A nanobody against a DUF1330 domain-containing protein

The target is a DUF1330 domain-containing protein from Methylorubrum extorquens, and the binder is a nanobody (VHH).

Target sequence: MAKGFWIVRVDVSDAEAYKAYAAANGAAFARFGGRFLVRGGAFEAVAGQARARNVIVEFPSYDDALACWNSDLYQSARALQKGGAEADILVIEGYDGPQPVVSEPSPMPGTASE

Starting nanobody: QVQLVESGGGSVQAGGSLRLSCAASGSISSDYAMAWFRQAPGKGREGVAVIDFDPHYTDAVKGRFTISQDNAKNTLYLQMNSLKPEDTAMYYCAARDLESALKSGLWSLGGYYWGQGTQVTVSS

Folding the sequences together gives this model.
């Protein structure tokens, strides 16, 4: 079963309101099985524009991720932001298919040493 | 202006613990990222721990140090456990406007208000 995720990119204009939201949001994540994979860590904007704070939350499934977003518990916490943040947020299904692999090297003279 | 006064430094044997405190003159819970930095003799000032909305630590101290804030007392703390001789340094409490800190990076030295520092010495 694929996991579900929130990808959150946010700029904060009211630090006090956002701190209140951040202090309150943990209950919702705990109830829906959310765990932080990325939580405001250092980043480089290597192409395009980046917002100042970036967060990834993993959930047991896409449905859990979406249920967390739609829950009264989460939305009550979010209301504490009082419009003091601008964010791009998506809920997205994880990928549990094949990963890229390294091709087998071409036949080469032996490099084993004794 | 924000004024920061550290205390709790001292000498301790390796493996020991110390708790640093930083008293602030203004509200530090609403508008600021709060941090501990350190500087060993002959070295540059380096980050230790920062709170913006969450605690962040450098790899050198993860699992051993804990940063915390008491908003009611306007005080920042650093609990330092399992101390090593390489933790010997002057420890500085620091505060930076939170919006600016997020834009320029929490570990960047620029823009922080600094305390005078408190010395931590860890003997082997």
């Amino acid at each position: 079963m694929a996991k579900g995720f929130w990808i959150v990119r946010v700029d904060v204009s009211d630090a006090e309101a956002y701190k209140a939201y951040a202090a309150a949001n943990g209950a919702a994540f705990a109830r829906f099985g959310g765990r932080f994979l990325v939580r405001g860590g250092a980043f480089e904007a290597v192409a395009g524009q980046a917002r100042a704070r970036n967060v990834i939350v993993e959930f047991p499934s896409y449905d859990d991720a979406l249920a967390c977003w739609n829950s009264d518990l989460y939305q009550s916490a979010r209301a504490l932001q009082k419009g003091g943040a601008e964010a791009d947020i998506l809920v997205i299904e994880g990928y549990d298919g094949p990963q890229p692999v390294v091709s087998e090297p071409s036949p080469m003279p032996g490099t084993a040493s004794e | 202006q924000v004024q920061l006064v550290e205390s709790g430094g001292g000498s301790v044997q390796a493996g020991g613990s110390l708790r640093l405190s930083c008293a602030a003159s203004g509200s530090i819970s609403s508008d600021y990222a709060m941090a501990w930095f350190r500087q060993a003799p002959g070295k540059g000032r380096e980050g230790v721990a920062v709170i913006d909305f969450d605690p962040h630590y450098t790899d050198a101290v993860k699992g051993r140090f804990t940063i915390s804030q008491d908003n009611a007392k306007n005080t920042l703390y650093l609990q330092m456990n399992s101390l090593k001789p390489e933790d010997t340094a002057m420890y500085y409490c620091a505060a930076r406007d939170l919006e600016s800190a997020l834009k320029s990076g929490l570990w960047s030295l620029g823009g922080y208000y600094w305390g005078q520092g408190t010395q931590v010495t860890v003997s082997s």

The site comprises strand residues Val12, Arg39, Ala52 and Arg53, helical residues Ala15, Glu16, Tyr18, Lys19 and Ala22, and loop residues Ser13, Asp14, Gly40 and Gly41. Numbering is sequential along each chain, rather than by an antibody scheme. All structures and binding outcomes are computational estimates, and none has been measured.

Each design is made from the best one so far, called the working design, and compared with it. Mutations are always in the nanobody.

(1) With tryptophan in place of Ser30, glutamine in place of Phe53 and methionine in place of Lys103, predicted recognition of the target is poorer. The complex cannot be modelled reliably. In the starting design, CDR2 residue Phe53 lies against target Val12, Tyr18, Lys19 and Arg53, whereas Ser30 and Lys103 only graze the surface. Losing that nonpolar packing is a plausible cause, although the mutations are not separated.

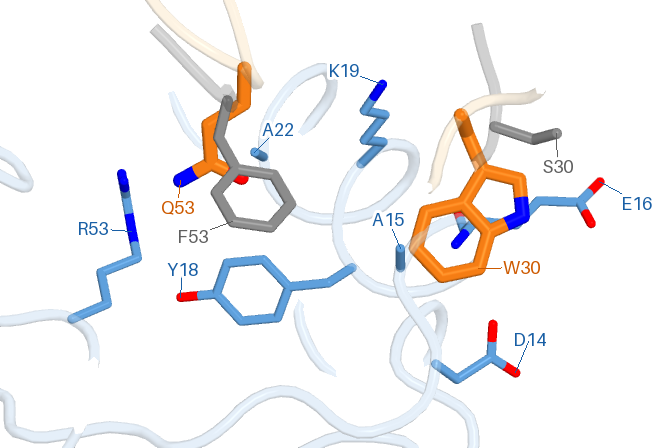
Gln53 and Trp30, overlaid on the earlier pose near target Glu16, Tyr18 and Lys19, with old side chains gray, new ones orange and target residues blue. Only one of the repeated predictions is pictured each time, with dashes for its possible hydrogen bonds; only those that persist from model to model count as bonds in the text.

(2) Threonine in place of Ser30, tyrosine in place of Asp54 and arginine in place of His56 are together predicted to be unfavorable for binding. No dependable pose emerges. In CDR2, Asp54 forms salt bridges with target Arg39 and Arg53, and His56 rests on target Gly40. Removing an acid and adding a base may suit this positive patch poorly.

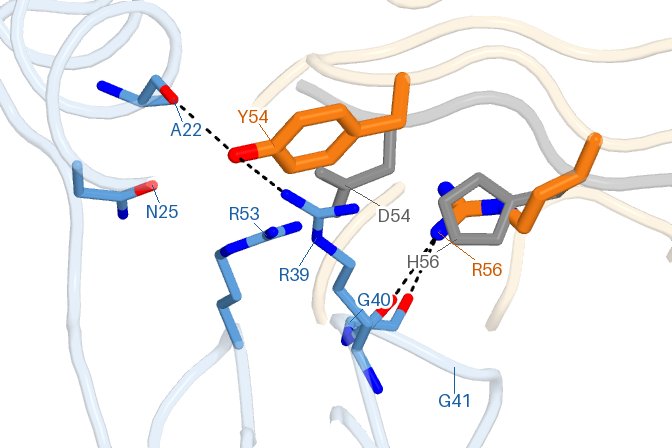
Tyr54 and Arg56 with target Arg39, Gly40 and Arg53.

(3) The variant with glycine in place of Leu106, set against the working design, is predicted to bind about equally well. This CDR3 leucine only brushes target Gly40, and glycine makes no lasting contact. Nanobody Phe53 gains target Ala15, and Lys103 gains packing and a backbone hydrogen bond with target Phe43. Meanwhile, nanobody Tyr32, Asp52 and His56 lose their links to target Lys19, Arg53 and Gly40, respectively. The changes may offset one another, and the mutation is not kept.

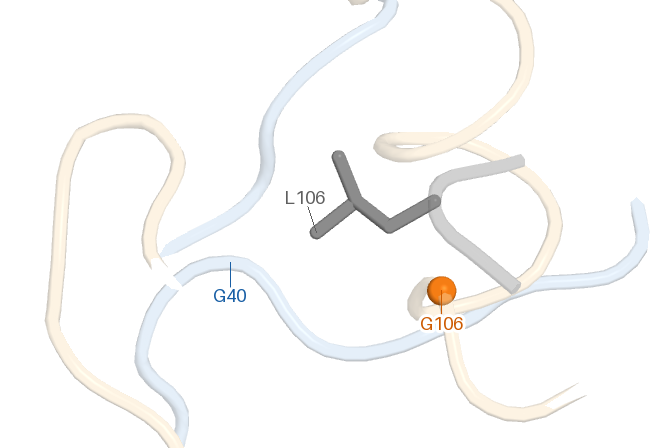
Gly106 with target Gly40.

(4) With asparagine in place of Ser30, phenylalanine in place of Leu102 and threonine in place of Leu106, modelled recognition is poorer. The nanobody's placement becomes uncertain. CDR3 residue Leu102 normally packs against target Val12, and a rigid ring may fit there less well, but the other mutations could also contribute.

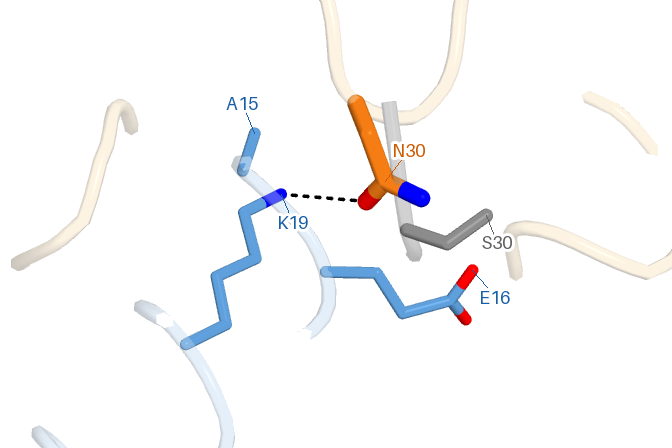
Asn30 with target Ala15, Glu16 and Lys19.

(5) Tyrosine in place of Phe53 is predicted to be unfavorable for binding. A single added hydroxyl leaves the complex without a reliable pose. The phenylalanine sits among target Val12, Tyr18, Lys19 and Arg53, so this recess may lack either room or a hydrogen-bonding partner for a polar tip.

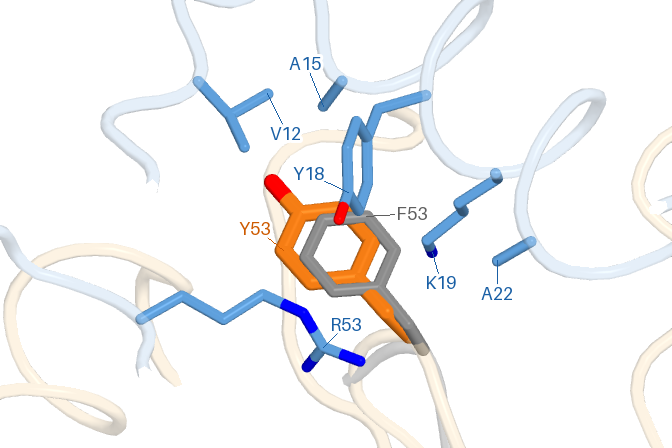
Tyr53 with target Val12, Tyr18, Lys19 and Arg53.

(6) The variant with tyrosine in place of Ser30, leucine in place of Asp31 and tyrosine in place of Glu99 is a weaker predicted binder. Its position on the target is unresolved. The original residues make only glancing contacts, Ser30 and Asp31 with the target helix and Glu99 with target Val12. Added bulk could crowd these margins, though no individual cause is established.

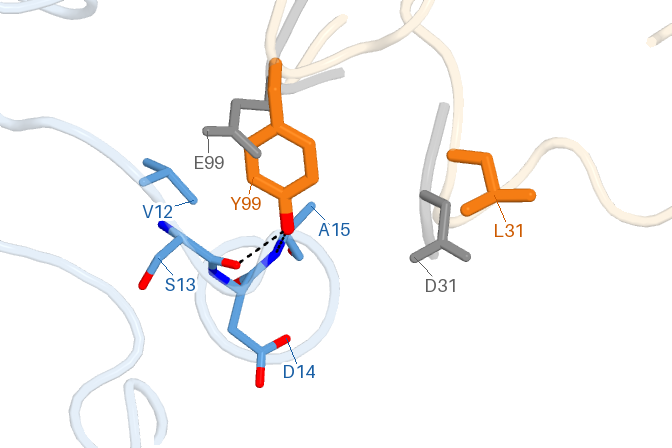
Tyr99 and Leu31 with target Val12, Ser13, Asp14 and Ala15.

(7) With glycine in place of Phe53, tyrosine in place of Leu102 and alanine in place of Lys103, computed recognition is poorer. No trustworthy complex is obtained. Glycine removes the side chain that fills the recess by target Tyr18, while tyrosine alters the packing on target Val12. Either could undermine the nonpolar part of the interface.

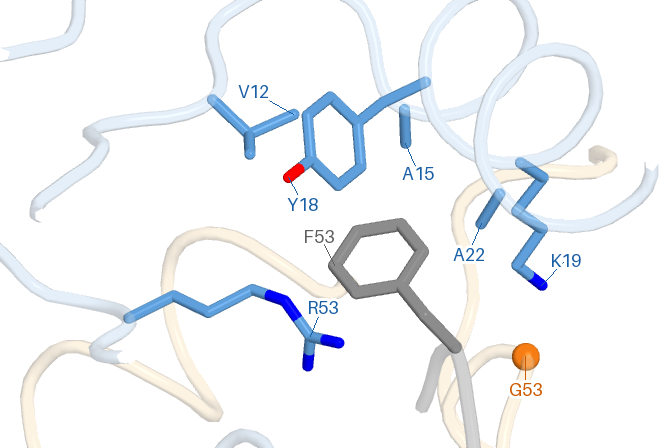
Gly53, overlaid on the earlier pose, with target Val12, Tyr18, Lys19 and Arg53.

(8) Glutamate in place of Asp54 is predicted to be favorable for binding. Like aspartate, it packs against target Arg39 and forms salt bridges with target Arg39 and Arg53. Since the partners are unchanged, they do not explain the gain, but the extra methylene may let the carboxylate reach them with less strain. This becomes the working design.

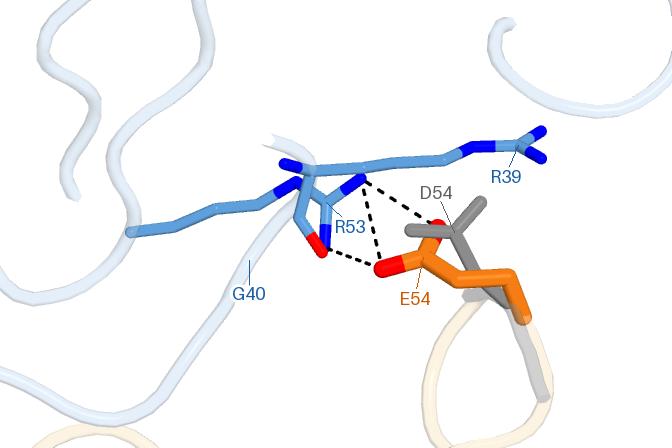
Glu54 with target Arg39, Gly40 and Arg53.

(9) The variant with lysine in place of Asp31 is a roughly equivalent binder in the prediction. Aspartate at this CDR1 position skims target Ala15, Glu16 and Lys19, whereas lysine packs against Glu16 without forming a salt bridge. Nanobody Glu99 also gains packing on target Ser13 and a hydrogen bond to the backbone of target Asp14. These additions bring no clear benefit, and the working design is unchanged.

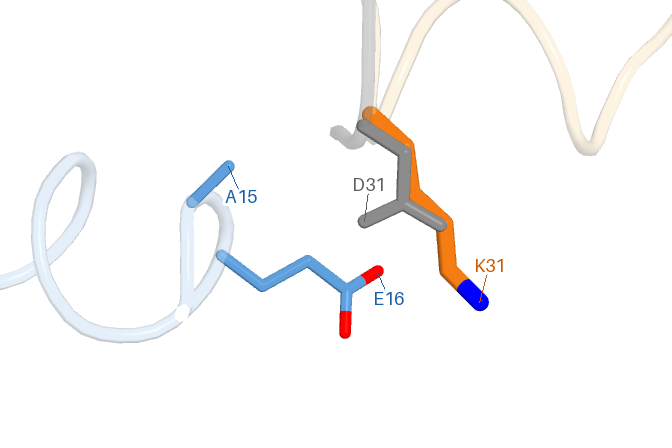
Lys31 with target Ala15 and Glu16.

(10) With tyrosine in place of Ser30, valine in place of Phe53 and tryptophan in place of Leu102, predicted recognition is much poorer. A credible pose is lacking. In the working design, Ser30 lies against target Glu16 and has a backbone hydrogen bond with target Lys19. Large rings at positions 30 and 102 may crowd the interface, and valine may underfill the recess, but their effects cannot be distinguished.

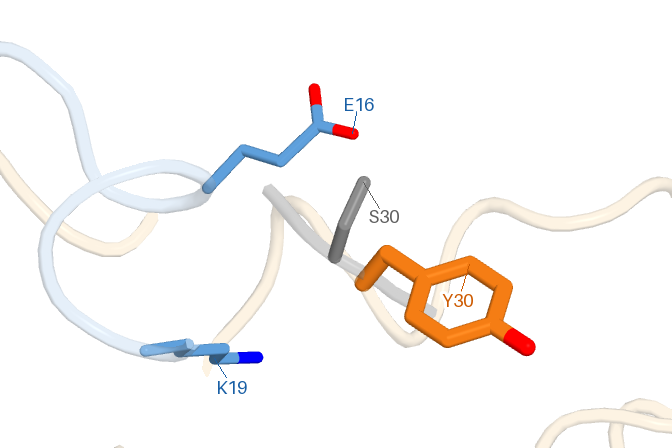
Tyr30, overlaid on the earlier pose, with target Glu16 and Lys19.

(11) Arginine in place of Glu54 is predicted to be strongly unfavorable for binding. The nanobody no longer docks convincingly. The mutation removes the carboxylate that pairs with target Arg39 and Arg53 and substitutes a bulky positive group, so lost salt bridges and repulsion are the likely causes.

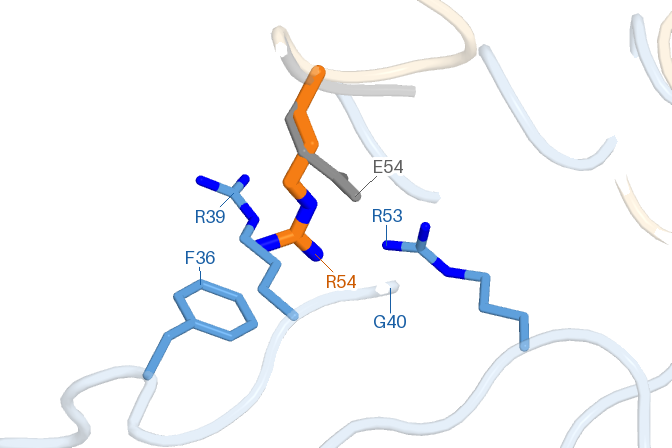
Arg54, overlaid on the earlier pose, with target Phe36, Arg39, Gly40 and Arg53.

(12) The variant with aspartate in place of His56 is a much weaker predicted binder. It has no well-defined pose. Histidine packs against target Gly40, but design 3 loses that contact without penalty, so the contacts alone do not explain this result. An acid might seem suited to nearby target Arg39, yet it could be repelled by the nanobody's own Asp52 and Glu54.

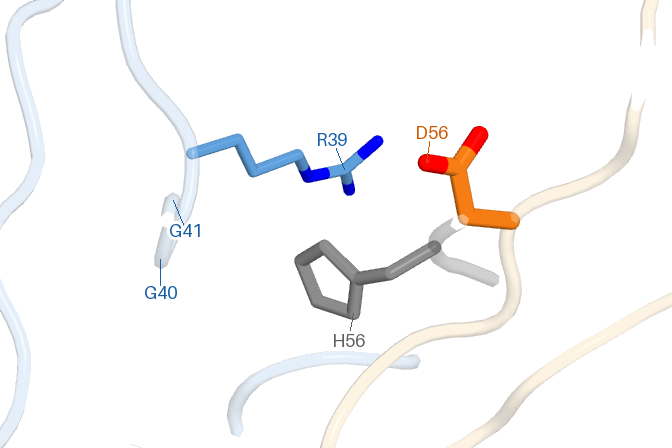
Asp56 with target Arg39, Gly40 and Gly41.

(13) With tryptophan in place of Tyr32, aspartate in place of Glu54 and histidine in place of Glu99, modelled recognition is poorer. Trp32 loses the backbone hydrogen bond with target Lys19, and Asp54 keeps the salt bridges but reverses the mutation of design 8. His99 packs against target Val12 and Ser13 and hydrogen-bonds to the Val12 backbone. However, nanobody Leu98 and Leu102 lose their packing on target Ala15 and Val12, respectively, and the losses apparently outweigh the gains.

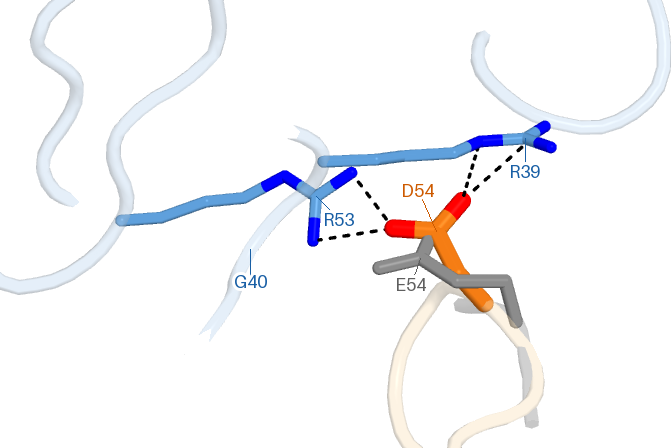
Asp54 with target Arg39, Gly40 and Arg53.

(14) Isoleucine in place of Glu99 is computed to be favorable for binding. Glutamate at this CDR3 position only grazes target Val12 and Ser13, whereas isoleucine packs against both and against target Ala15. A branched hydrocarbon probably suits this largely nonpolar patch better than a carboxylate, which is costly to strip of water. Ile99 joins Glu54 in the working design.

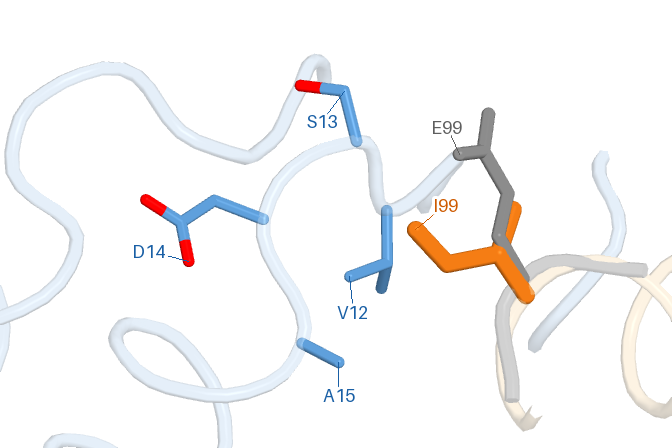
Ile99 with target Val12, Ser13, Asp14 and Ala15.

(15) The variant with aspartate in place of Ser30 is expected to bind about as well as the working design. Aspartate still packs against target Glu16, but brings a like charge close to it and lacks serine's backbone hydrogen bond with target Lys19. Solvent exposure may soften the repulsion. Ser30 is retained.

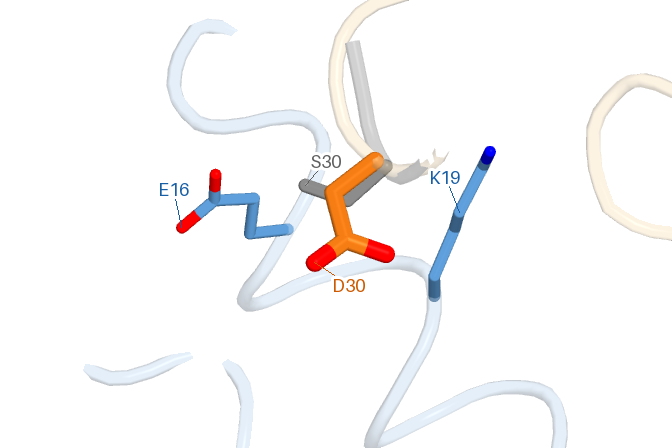
Asp30 with target Glu16 and Lys19.

(16) With glutamine in place of Ser29, lysine in place of Asp31 and methionine in place of Phe53, predicted recognition is better. Gln29 preserves the backbone hydrogen bond with target Lys19, and Lys31 lightly touches target Ala15 and Glu16. Met53 keeps target Tyr18, Lys19 and Arg53 as partners while exchanging Val12 for Ala22. Nanobody Leu98 gains packing on target Lys19, and Ser30 loses its hydrogen bond there. Flexible, nonpolar methionine may conform well to the recess, and Lys31 alone is neutral in design 9, but the gain cannot be assigned to one mutation. All three are carried forward.

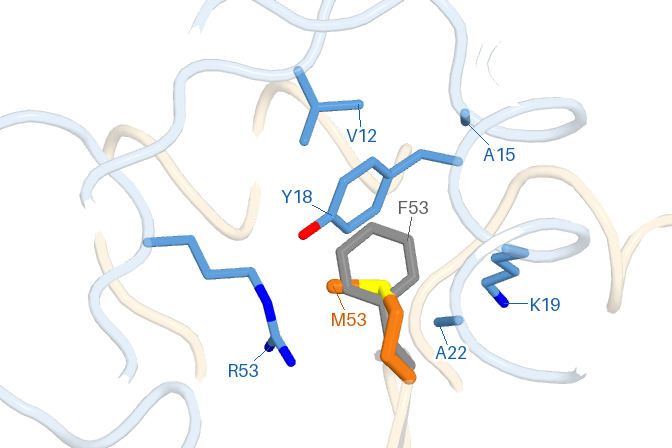
Met53 with target Val12, Tyr18, Lys19, Ala22 and Arg53.

(17) Valine in place of Leu102 is predicted to be unfavorable for binding. The shorter side chain leaves target Val12 and packs instead against target Ala52 and Arg53, while nanobody Met53 loses contact with target Lys19. Hydrophobicity alone seems insufficient here, and leucine's reach and shape probably matter.

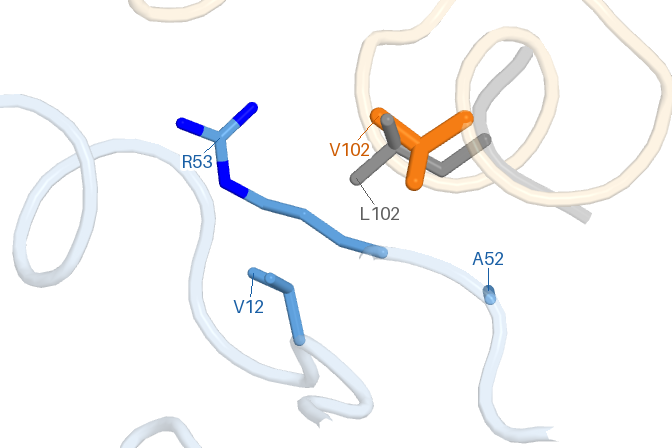
Val102 with target Val12, Ala52 and Arg53.

(18) The variant with asparagine in place of Ser30, arginine in place of Lys31 and aspartate in place of Leu102 is a far weaker predicted binder. No reliable binding mode is found. Ser30 and Lys31 lie at the edge of the site by target Glu16, whereas Leu102 covers target Val12. A charge against that nonpolar side chain is the likeliest problem, although it is not tested alone.

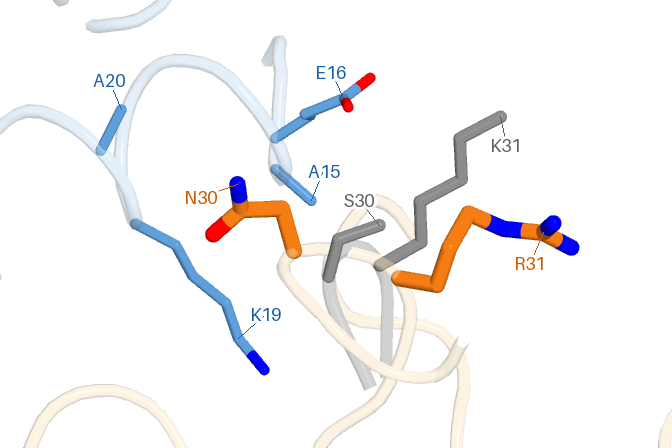
Asn30 and Arg31, overlaid on the earlier pose, with target Ala15, Glu16, Lys19 and Ala20.

(19) With glutamine in place of Asp52, aspartate in place of Glu54 and glutamate in place of Leu98, computed recognition is much poorer. Gln52 loses the salt bridge with target Arg53, while Asp54 retains its own. Glu98 keeps leucine's packing on target Ala15 and Lys19 and adds a salt bridge with Lys19. Nanobody His56, Ile99 and Leu106 gain contacts with target Gly40, Ala15 and Ala42, respectively, but Met53 loses target Ala22. The new contacts apparently fail to repay poorer pairing with the arginines or the cost of burying Glu98.

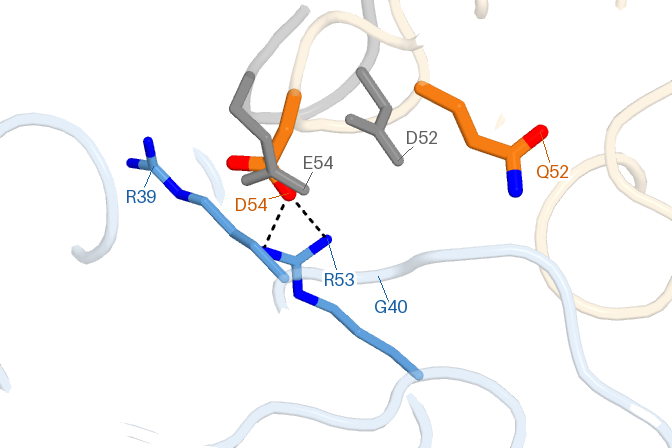
Asp54 and Gln52 with target Arg39, Gly40 and Arg53.

Design 16 is the best overall, carrying Gln29, Lys31, Met53, Glu54 and Ile99. Its interface is modelled with confidence, and it is predicted to bind far better than the starting nanobody.

Final nanobody: QVQLVESGGGSVQAGGSLRLSCAASGSIQSKYAMAWFRQAPGKGREGVAVIDMEPHYTDAVKGRFTISQDNAKNTLYLQMNSLKPEDTAMYYCAARDLISALKSGLWSLGGYYWGQGTQVTVSS

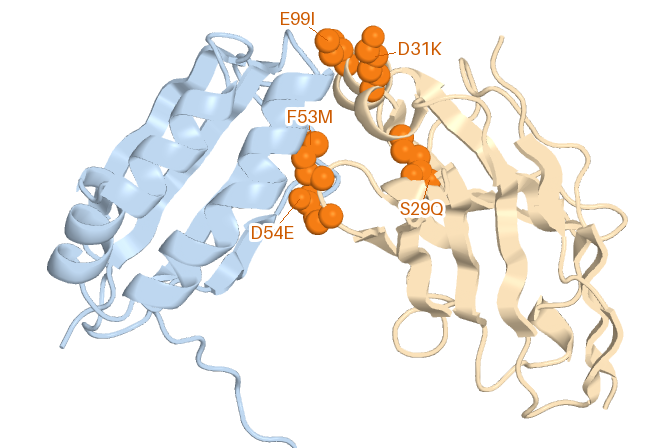
The final complex, with the target pale blue, the nanobody pale orange and side chains that differ from the start as orange spheres.

For this target, the predictions favor a binder that combines acidic CDR2 residues with closely fitted nonpolar packing. Target Arg39 and Arg53 are best met by glutamate at nanobody position 54, with Asp52 also pairing with Arg53. Position 53 suits methionine or phenylalanine against target Tyr18 and Lys19. In CDR3, the favored residues are isoleucine at 99 and leucine at 102 over target Val12, with Leu98 against target Ala15 and Lys19. CDR1 contributes backbone hydrogen bonds with target Lys19 from positions 29 and 32. The peripheral positions tolerate aspartate at 30, lysine at 31 and glycine at 106.

The predictions argue against arginine at 54, tyrosine at 53, aspartate at 56 and valine at 102. Large aromatic residues at 30 or 102 also fare poorly, though only in combination with other mutations. Side-chain fit and charge placement appear to matter more than simply adding contacts.